Fitting an antibody to a bacterial orphan protein

How does an antibody hold a surface where acidic and polar side chains are mixed with small nonpolar patches? Polar groups that lose their water need new partners, while nonpolar groups need a close fit. Here the target is a bacterial orphan protein, possibly one domain of it, and the binder is an antibody Fv. All structures and outcomes below are computed predictions, and none is a laboratory measurement.

Target sequence: MKKTIALTHPKIKTARLVDSIKHDIKKYLGRERRKALPEGTDYWTFDCQFGATQETAVEVFTSEINKKIDEAVEQELTGFYVEILARAAAHKPKTDTTQND

Starting design: VH: EVQLVESGGGLVKPGGSLRLSCAASGFTFSDYRMHWVRQTPEKRLEWVATISRSGIRTYFPDSVKGRFTISRDNAKNSLYLQMNSLRAEDTAVYYCARWRSEIGFRAEAYFDVWGQGTTVTVSS VL: DIVMTQTPLSLSVTPGQPASISCKSSQRLVLSNGNSFLNWYLQKPGQSPQLLIYYASKRASGVPDRFSGSGSGTDFTLKISRVEAEDVGVYYCMQFLQFPFTFGGGTKVEIK

Predicted complex (target, then binder):
Amino acid sequence: MKKTIALTHPKIKTARLVDSIKHDIKKYLGRERRKALPEGTDYWTFDCQFGATQETAVEVFTSEINKKIDEAVEQELTGFYVEILARAAAHKPKTDTTQND
Amino acid sequence: EVQLVESGGGLVKPGGSLRLSCAASGFTFSDYRMHWVRQTPEKRLEWVATISRSGIRTYFPDSVKGRFTISRDNAKNSLYLQMNSLRAEDTAVYYCARWRSEIGFRAEAYFDVWGQGTTVTVSS
Amino acid sequence: DIVMTQTPLSLSVTPGQPASISCKSSQRLVLSNGNSFLNWYLQKPGQSPQLLIYYASKRASGVPDRFSGSGSGTDFTLKISRVEAEDVGVYYCMQFLQFPFTFGGGTKVEIK
Repeated sequence: MKKTIALTHPKIKTARLVDSIKHDIKKYLGRERRKALPEGTDYWTFDCQFGATQETAVEVFTSEINKKIDEAVEQELTGFYVEILARAAAHKPKTDTTQND
Repeated sequence: EVQLVESGGGLVKPGGSLRLSCAASGFTFSDYRMHWVRQTPEKRLEWVATISRSGIRTYFPDSVKGRFTISRDNAKNSLYLQMNSLRAEDTAVYYCARWRSEIGFRAEAYFDVWGQGTTVTVSS
Repeated sequence: DIVMTQTPLSLSVTPGQPASISCKSSQRLVLSNGNSFLNWYLQKPGQSPQLLIYYASKRASGVPDRFSGSGSGTDFTLKISRVEAEDVGVYYCMQFLQFPFTFGGGTKVEIK
């Protein structure tokens, strides 16, 4: 996913628009995590960046994206750029399954 | 104190190669996007390369794309610029620069720390 | 590419007098009604560039209040209300709206 997403709509309030955006991203992450893994890998992880534009985007963890959307709304952005790229990874000996990586 | 120190500059013939290094200290290097910016003999500033914090994303202007490669080693606090197929117009002082960026219109977005530069001369 | 044009190319100023530098971009540097994606840097003699102004009008930390930036769209101005000896150097505007990031040609400020 590489998208510029609008935070304004002529008929939808920002809060509802934001909830829809967050839901769509959650669905996207879920679909990517369920894809068949290449041999020698254990799970899907994600390389994400977020910003006003691609040119000013900062790398973020997947768990930070919703907070960054809220910050963009607070800063009165009319849109933002989000990039979420799936990568197959191997689990290290230390196991923590409470959240995505 | 925050510091960036470039090295590896020198005299090279056209078509040659050179590898620049930038040693970072006094800050968490892996938290920052890094850039190379060069200054020509005519004192023009030109952006040359960008690398993301993790090193996964790189960006170049068309003038150097395909000839230059940017990389970083976060364990060694080091940034690199590999320059191949050098041309006379690549003659410049090369700076490494730390980029400060936050999300949003009001966030900081600028080069906040620059090294002292290393000189590259491409001449027969 | 966004072309950045600075005028004048050089400026000789009596100490204590004002100075004004113009920067014009070939495209608008604003994505909506937000900030202009333009920064100002100063390179003092024998030094690396240093940030003065970001988002066209915001002073960087430690920059004296005699420096001010203004403008939006395509026309930007850096003003020094009273030029001091330490203000000598080359001033550059830079756009960061889109790759490639591009700089103005520079304005050299000297003391008479």

Numbering is sequential along each chain. Binder residues are marked HC (heavy chain) or LC (light chain), and unmarked residues belong to the target. Each variant is made from, and compared with, the best design so far, called the incumbent.

What happens on changing LC Phe99 to Met, where the CDR-L3 ring rests against Glu55? Predicted binding is sharply reduced, and the starting design remains the incumbent. The variant cannot be placed reliably on the target, so its contacts are unknown. A flexible chain may be a poor substitute for a flat ring.

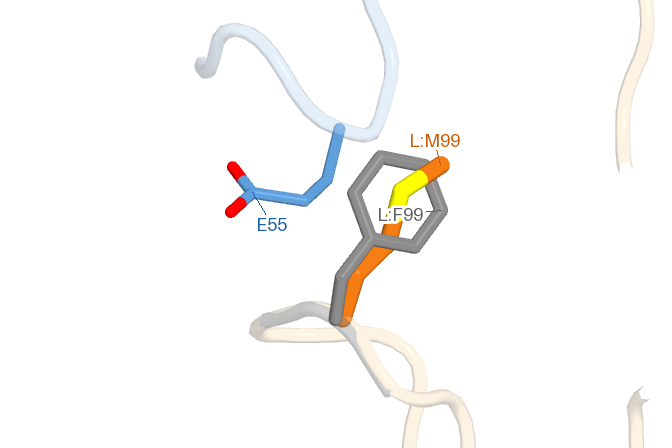
LC Phe99 to Met near Glu55, with the variant laid onto the earlier pose, the old side chain gray, the new one orange and the target blue. Here and below, any dashes link polar atoms that lie close in one sampled model; some don't hold up in repeat predictions, and the text doesn't count them.

In CDR-H2, HC Arg53 lies against Glu59 and hydrogen-bonds with it, so what does HC Arg53 to Gln do? It is predicted to boost binding greatly, and the variant becomes the incumbent. Glutamine still touches Glu59, without those bonds. HC Arg33 gains hydrogen bonds to Gln49 and the Gln54 backbone, and HC Ile103 reaches Ala72. The smaller, neutral residue may let the loops settle better, though its own contacts do not explain the gain.

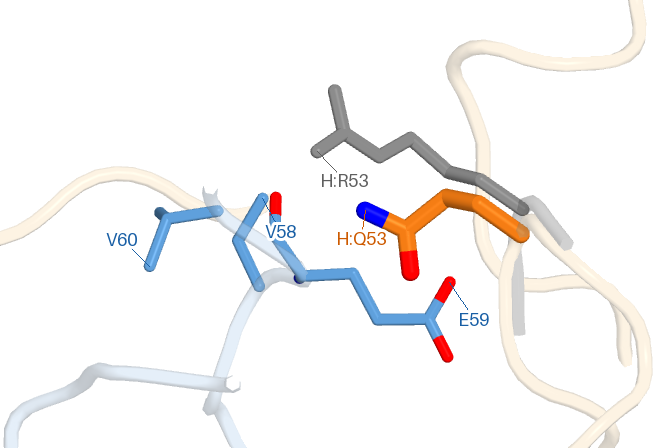
HC Arg53 to Gln beside Val58, Glu59 and Val60.

What if HC Phe105, against Gln75, and LC Phe96, against Thr56, both become Ala? The calculation strongly disfavors the pair. Each alanine only grazes its partner, and LC Phe37 leaves Thr53. Lost packing surface is the likely cost, but it cannot be assigned to either edit alone.

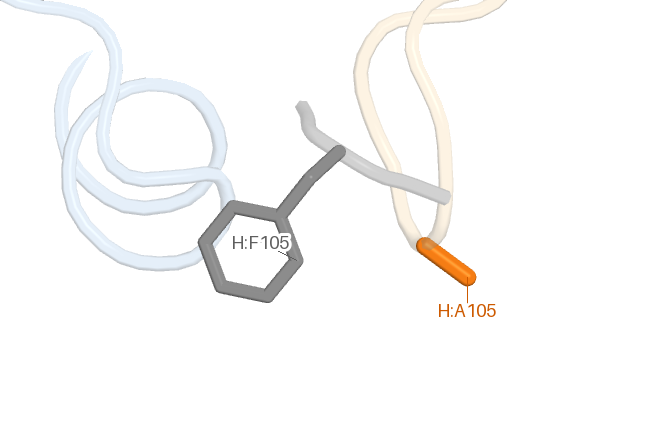
HC Phe105 to Ala, with the old binder laid onto the new pose and no target residue close enough to draw.

HC Trp99 in CDR-H3 only brushes Glu55 and Thr56, so how does HC Trp99 to His fare? The edit is expected to hurt badly. Histidine keeps no lasting target contact, HC Ser101 loses its bond to the Thr56 backbone, and HC Ile103 leaves Gly51. The large indole probably supports the loop, a role that its light contact would conceal.

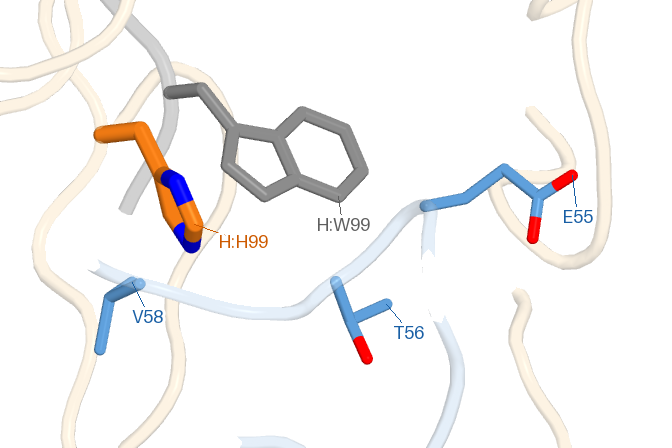
HC Trp99 to His near Glu55, Thr56 and Val58.

Does HC Phe105 to Tyr, adding a hydroxyl to the ring against Gln75, make a difference? Predicted binding is essentially unchanged, and the incumbent stays. Tyrosine meets Gln75 more lightly, while other contacts come and go. The hydroxyl seems to find room but no useful partner.

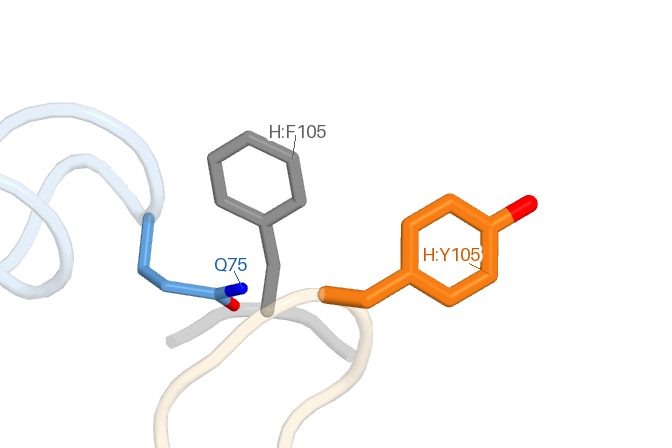
HC Phe105 to Tyr near Gln75, with the old binder laid onto the new pose.

What follows from combining HC Arg57 to Phe with LC Asn33 to Asp? The arginine, in CDR-H2, forms salt bridges with Glu59 and Glu83, bonds to the Asp47 backbone and touches Gln49. The asparagine, in CDR-L1, has no stable partner on the target. The predicted effect is positive, and both edits enter the incumbent. Phenylalanine spreads across Asp47, Cys48, Gln49, Glu59, Glu83 and Leu85, while aspartate skims Leu77 and Thr78. Broad packing may offset the lost salt bridges, or the aspartate may supply the gain.

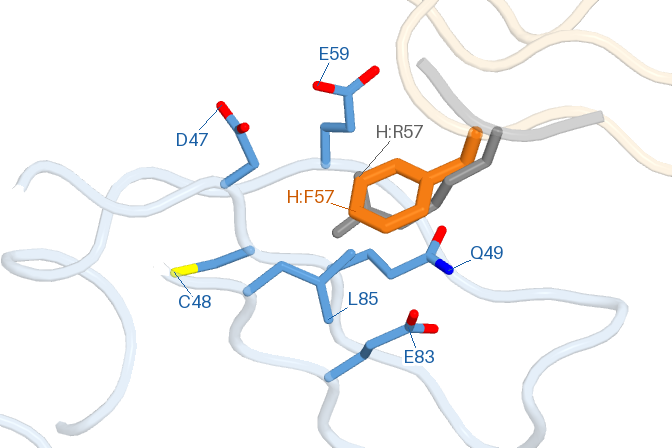
HC Arg57 to Phe among Asp47, Cys48, Gln49, Glu59, Glu83 and Leu85.

What about HC Phe57 to Arg, giving up that broad contact, together with HC Ala107 to Leu, at a CDR-H3 position that does not engage the target? Predicted binding is improved, making this the incumbent. Arginine recovers its salt bridges and backbone bond, and leucine meets Leu77. HC Trp99 also settles against Thr56, and HC Ile103 against Gln75. Charge pairing plus a new hydrophobic contact is a plausible explanation, although the shares are unknown.

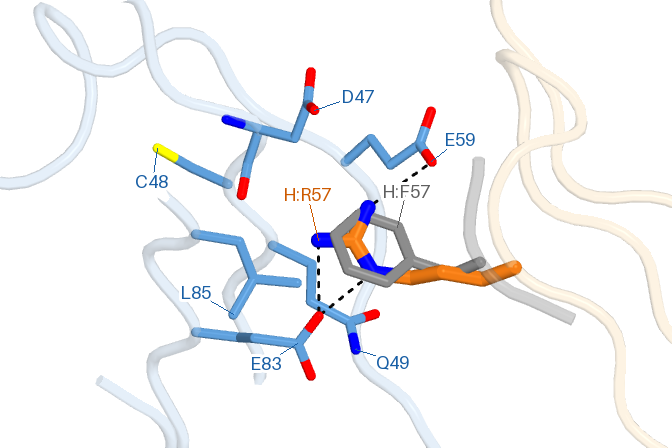
HC Phe57 to Arg among Asp47, Cys48, Gln49, Glu59, Glu83 and Leu85.

With HC Leu107 against Leu77 and LC Gln98 just reaching Glu55, what comes of HC Leu107 to Ala plus LC Gln98 to Ser? The pair is predicted to diminish binding and is dropped. Alanine loses Leu77, serine still brushes Glu55, and HC Trp99 and HC Ile103 give up some packing. This fits a useful role for the leucine, without excluding a cost from the serine.

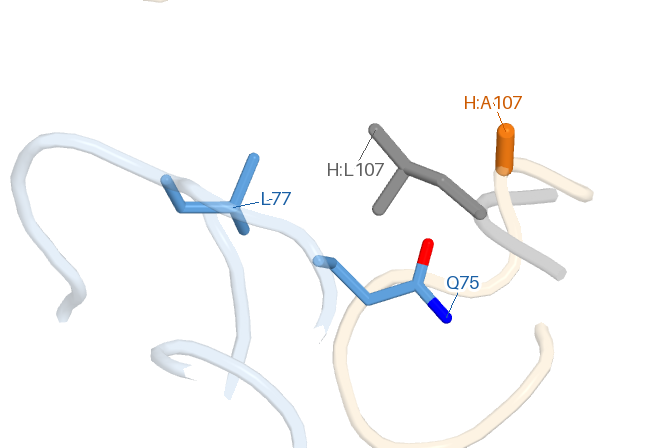
HC Leu107 to Ala near Gln75 and Leu77.

LC Asp33 now sits against Leu77 and Thr78 and bonds to the Thr78 backbone, so how does LC Asp33 to Tyr compare? The predicted effect is negative. Tyrosine makes only a glancing contact with Thr78, and the bond is gone. A short hydrogen-bond acceptor apparently suits this target loop better than a bulky ring.

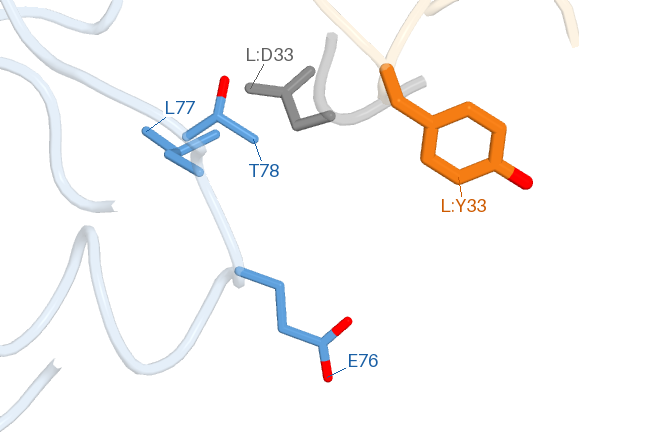
LC Asp33 to Tyr beside Glu76, Leu77 and Thr78.

What is the effect of HC Ser101 to Leu, where serine hydrogen-bonds to the Thr56 backbone? Predicted binding is greatly reduced. Leucine lies against Thr56 and Val58, but the bond disappears and HC Trp99 loses its packing with Thr56. The added bulk probably crowds the loop while depriving a backbone group of its partner.

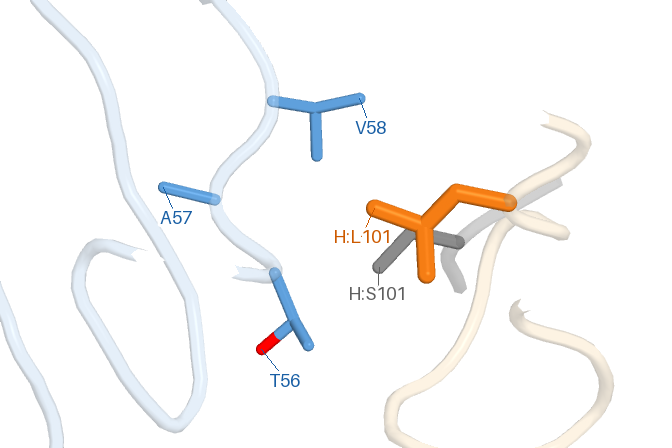
HC Ser101 to Leu beside Thr56, Ala57 and Val58.

How does CDR-H2 respond to HC Gln53 to Arg with HC Ile56 to Ser? The glutamine touches Glu59 and bonds to its backbone, and the isoleucine leans on Asp47. This variant is heavily disfavored by the calculation, and it yields no dependable structure from which to read contacts. The result agrees with the earlier preference for glutamine, though losing the isoleucine may also matter.

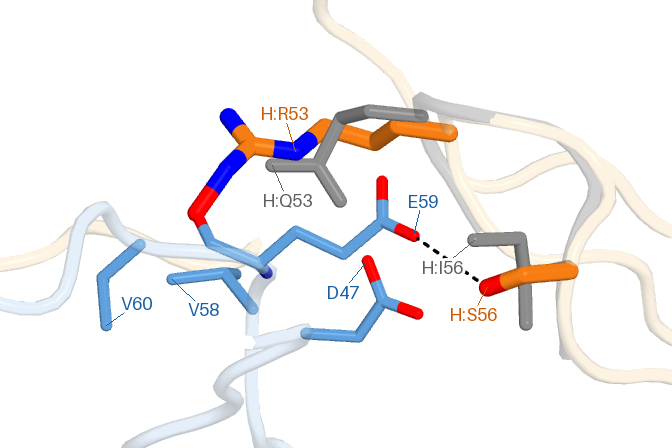
HC Gln53 to Arg and HC Ile56 to Ser near Asp47, Val58, Glu59 and Val60.

In CDR-L1, what do LC Ser32 to Tyr and LC Phe37 to Thr do together? The serine bonds to Thr78, and the phenylalanine covers Thr53 and Thr56. The edits are expected to hurt severely. Tyrosine touches Thr4, Thr78 and Gly79 and hydrogen-bonds with Thr78, Gly79 and Phe80. However, the new threonine falls short of the target, and LC Asp33 loses its backbone bond. The added contacts may fail to repay the packing lost around Thr56, or the tyrosine may itself disturb the fit.

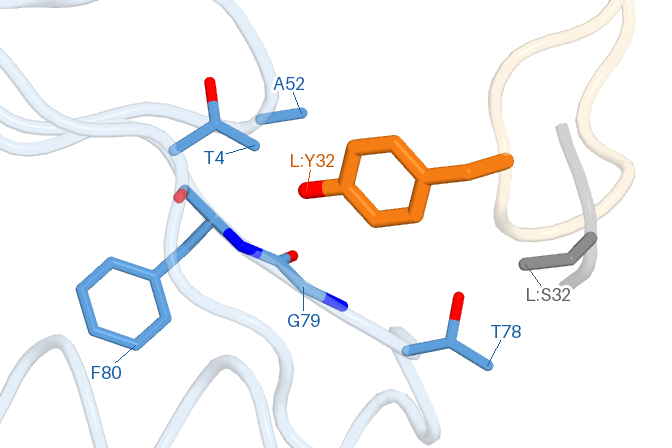
LC Ser32 to Tyr near Thr4, Ala52, Thr78, Gly79 and Phe80.

What of HC Tyr59 to Ile, where the CDR-H2 ring lightly meets Gln49 and Gln54? Predicted binding stays about level, and the incumbent is kept. Isoleucine makes no persistent contact, suggesting that the ring contributes little.

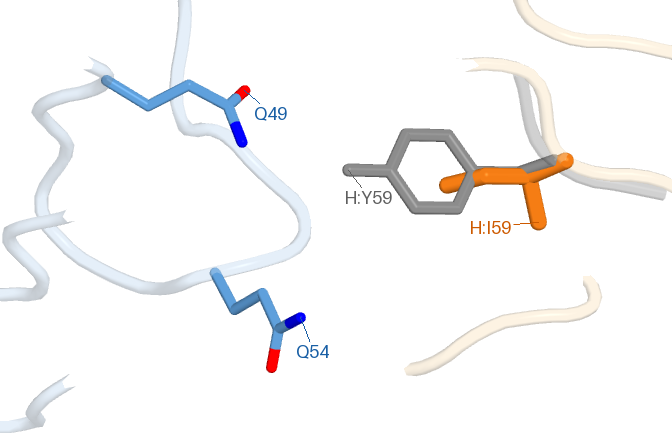
HC Tyr59 to Ile near Gln49 and Gln54.

HC Trp99 rests on Thr56, and LC Phe37 on Thr53 and Thr56, so what results from HC Trp99 to Tyr with LC Phe37 to Asn? The predicted effect is strongly negative. Tyrosine keeps contact with Thr56 and adds a bond to its backbone, but asparagine disengages. HC Ile103 shifts from Glu71, Ala72 and Gln75 toward Val58 and Lys68. The original rings may jointly position CDR-H3, though neither edit is isolated here.

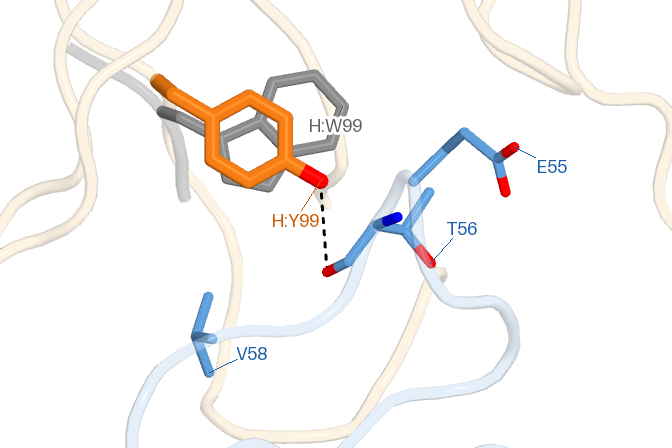
HC Trp99 to Tyr near Glu55, Thr56 and Val58.

What happens with HC Tyr59 to Asn, at the fringe of Gln49 and Gln54, plus HC Leu107 to Tyr, against Leu77? The predicted effect is roughly neutral, so neither edit is kept. Asparagine loses touch with the target, while the new tyrosine contacts Ala52, Gln75 and Leu77, and LC Asp33 loses its bond to Thr78. A larger residue seems tolerated beside Leu77, although opposing effects could be cancelling.

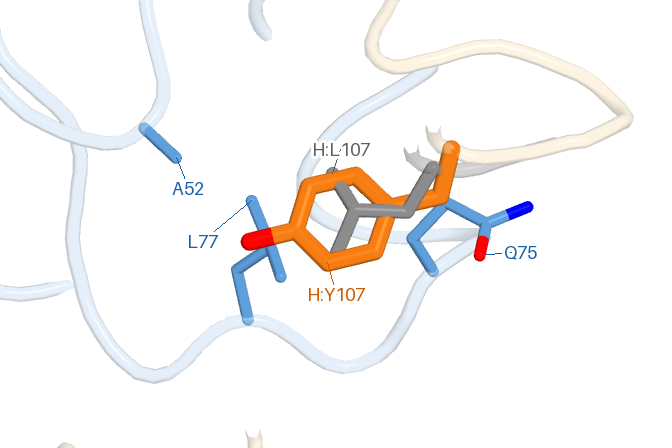
HC Leu107 to Tyr near Ala52, Gln75 and Leu77.

The best design overall therefore carries HC Arg53 to Gln, HC Ala107 to Leu and LC Asn33 to Asp. Its predicted binding is much improved over the start, and its interface is modelled with confidence.

Final design: VH: EVQLVESGGGLVKPGGSLRLSCAASGFTFSDYRMHWVRQTPEKRLEWVATISQSGIRTYFPDSVKGRFTISRDNAKNSLYLQMNSLRAEDTAVYYCARWRSEIGFRLEAYFDVWGQGTTVTVSS VL: DIVMTQTPLSLSVTPGQPASISCKSSQRLVLSDGNSFLNWYLQKPGQSPQLLIYYASKRASGVPDRFSGSGSGTDFTLKISRVEAEDVGVYYCMQFLQFPFTFGGGTKVEIK

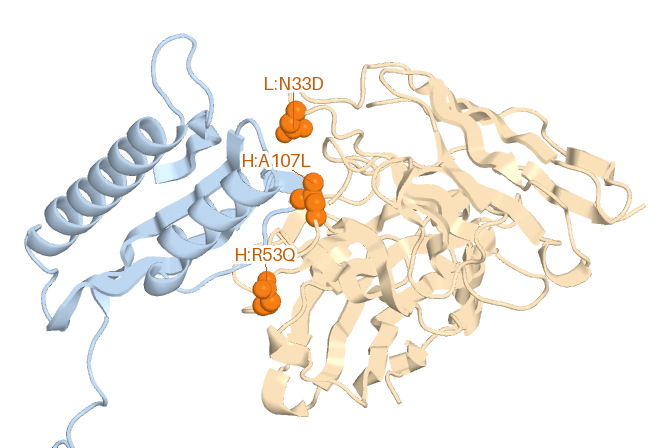
The whole final complex, with the target pale blue, the binder pale orange and the side chains that differ from the start as orange spheres.

What, then, does this target want from a binder? Around Thr53, Glu55 and Thr56, the predictions favor aromatic rings. Single edits support HC Trp99 and LC Phe99, while the case for LC Phe37 and LC Phe96 rests on paired edits. At the target's backbone they favor short polar side chains, with HC Ser101 bonding to Thr56 and LC Asp33 to Thr78. Near Glu59 and Glu83, the favored design pairs a neutral HC Gln53 with salt bridges from HC Arg57, although phenylalanine in place of that arginine also appears in an improved variant. Around Gln75 and Leu77, it uses the hydrophobic bulk of HC Ile103, HC Phe105 and HC Leu107. There is latitude to replace HC Tyr59, or to change HC Phe105 to Tyr.

The predictions argue against shrinking the central rings, putting bulky residues in place of the short backbone partners, and choosing arginine at HC position 53 merely because an acid lies nearby.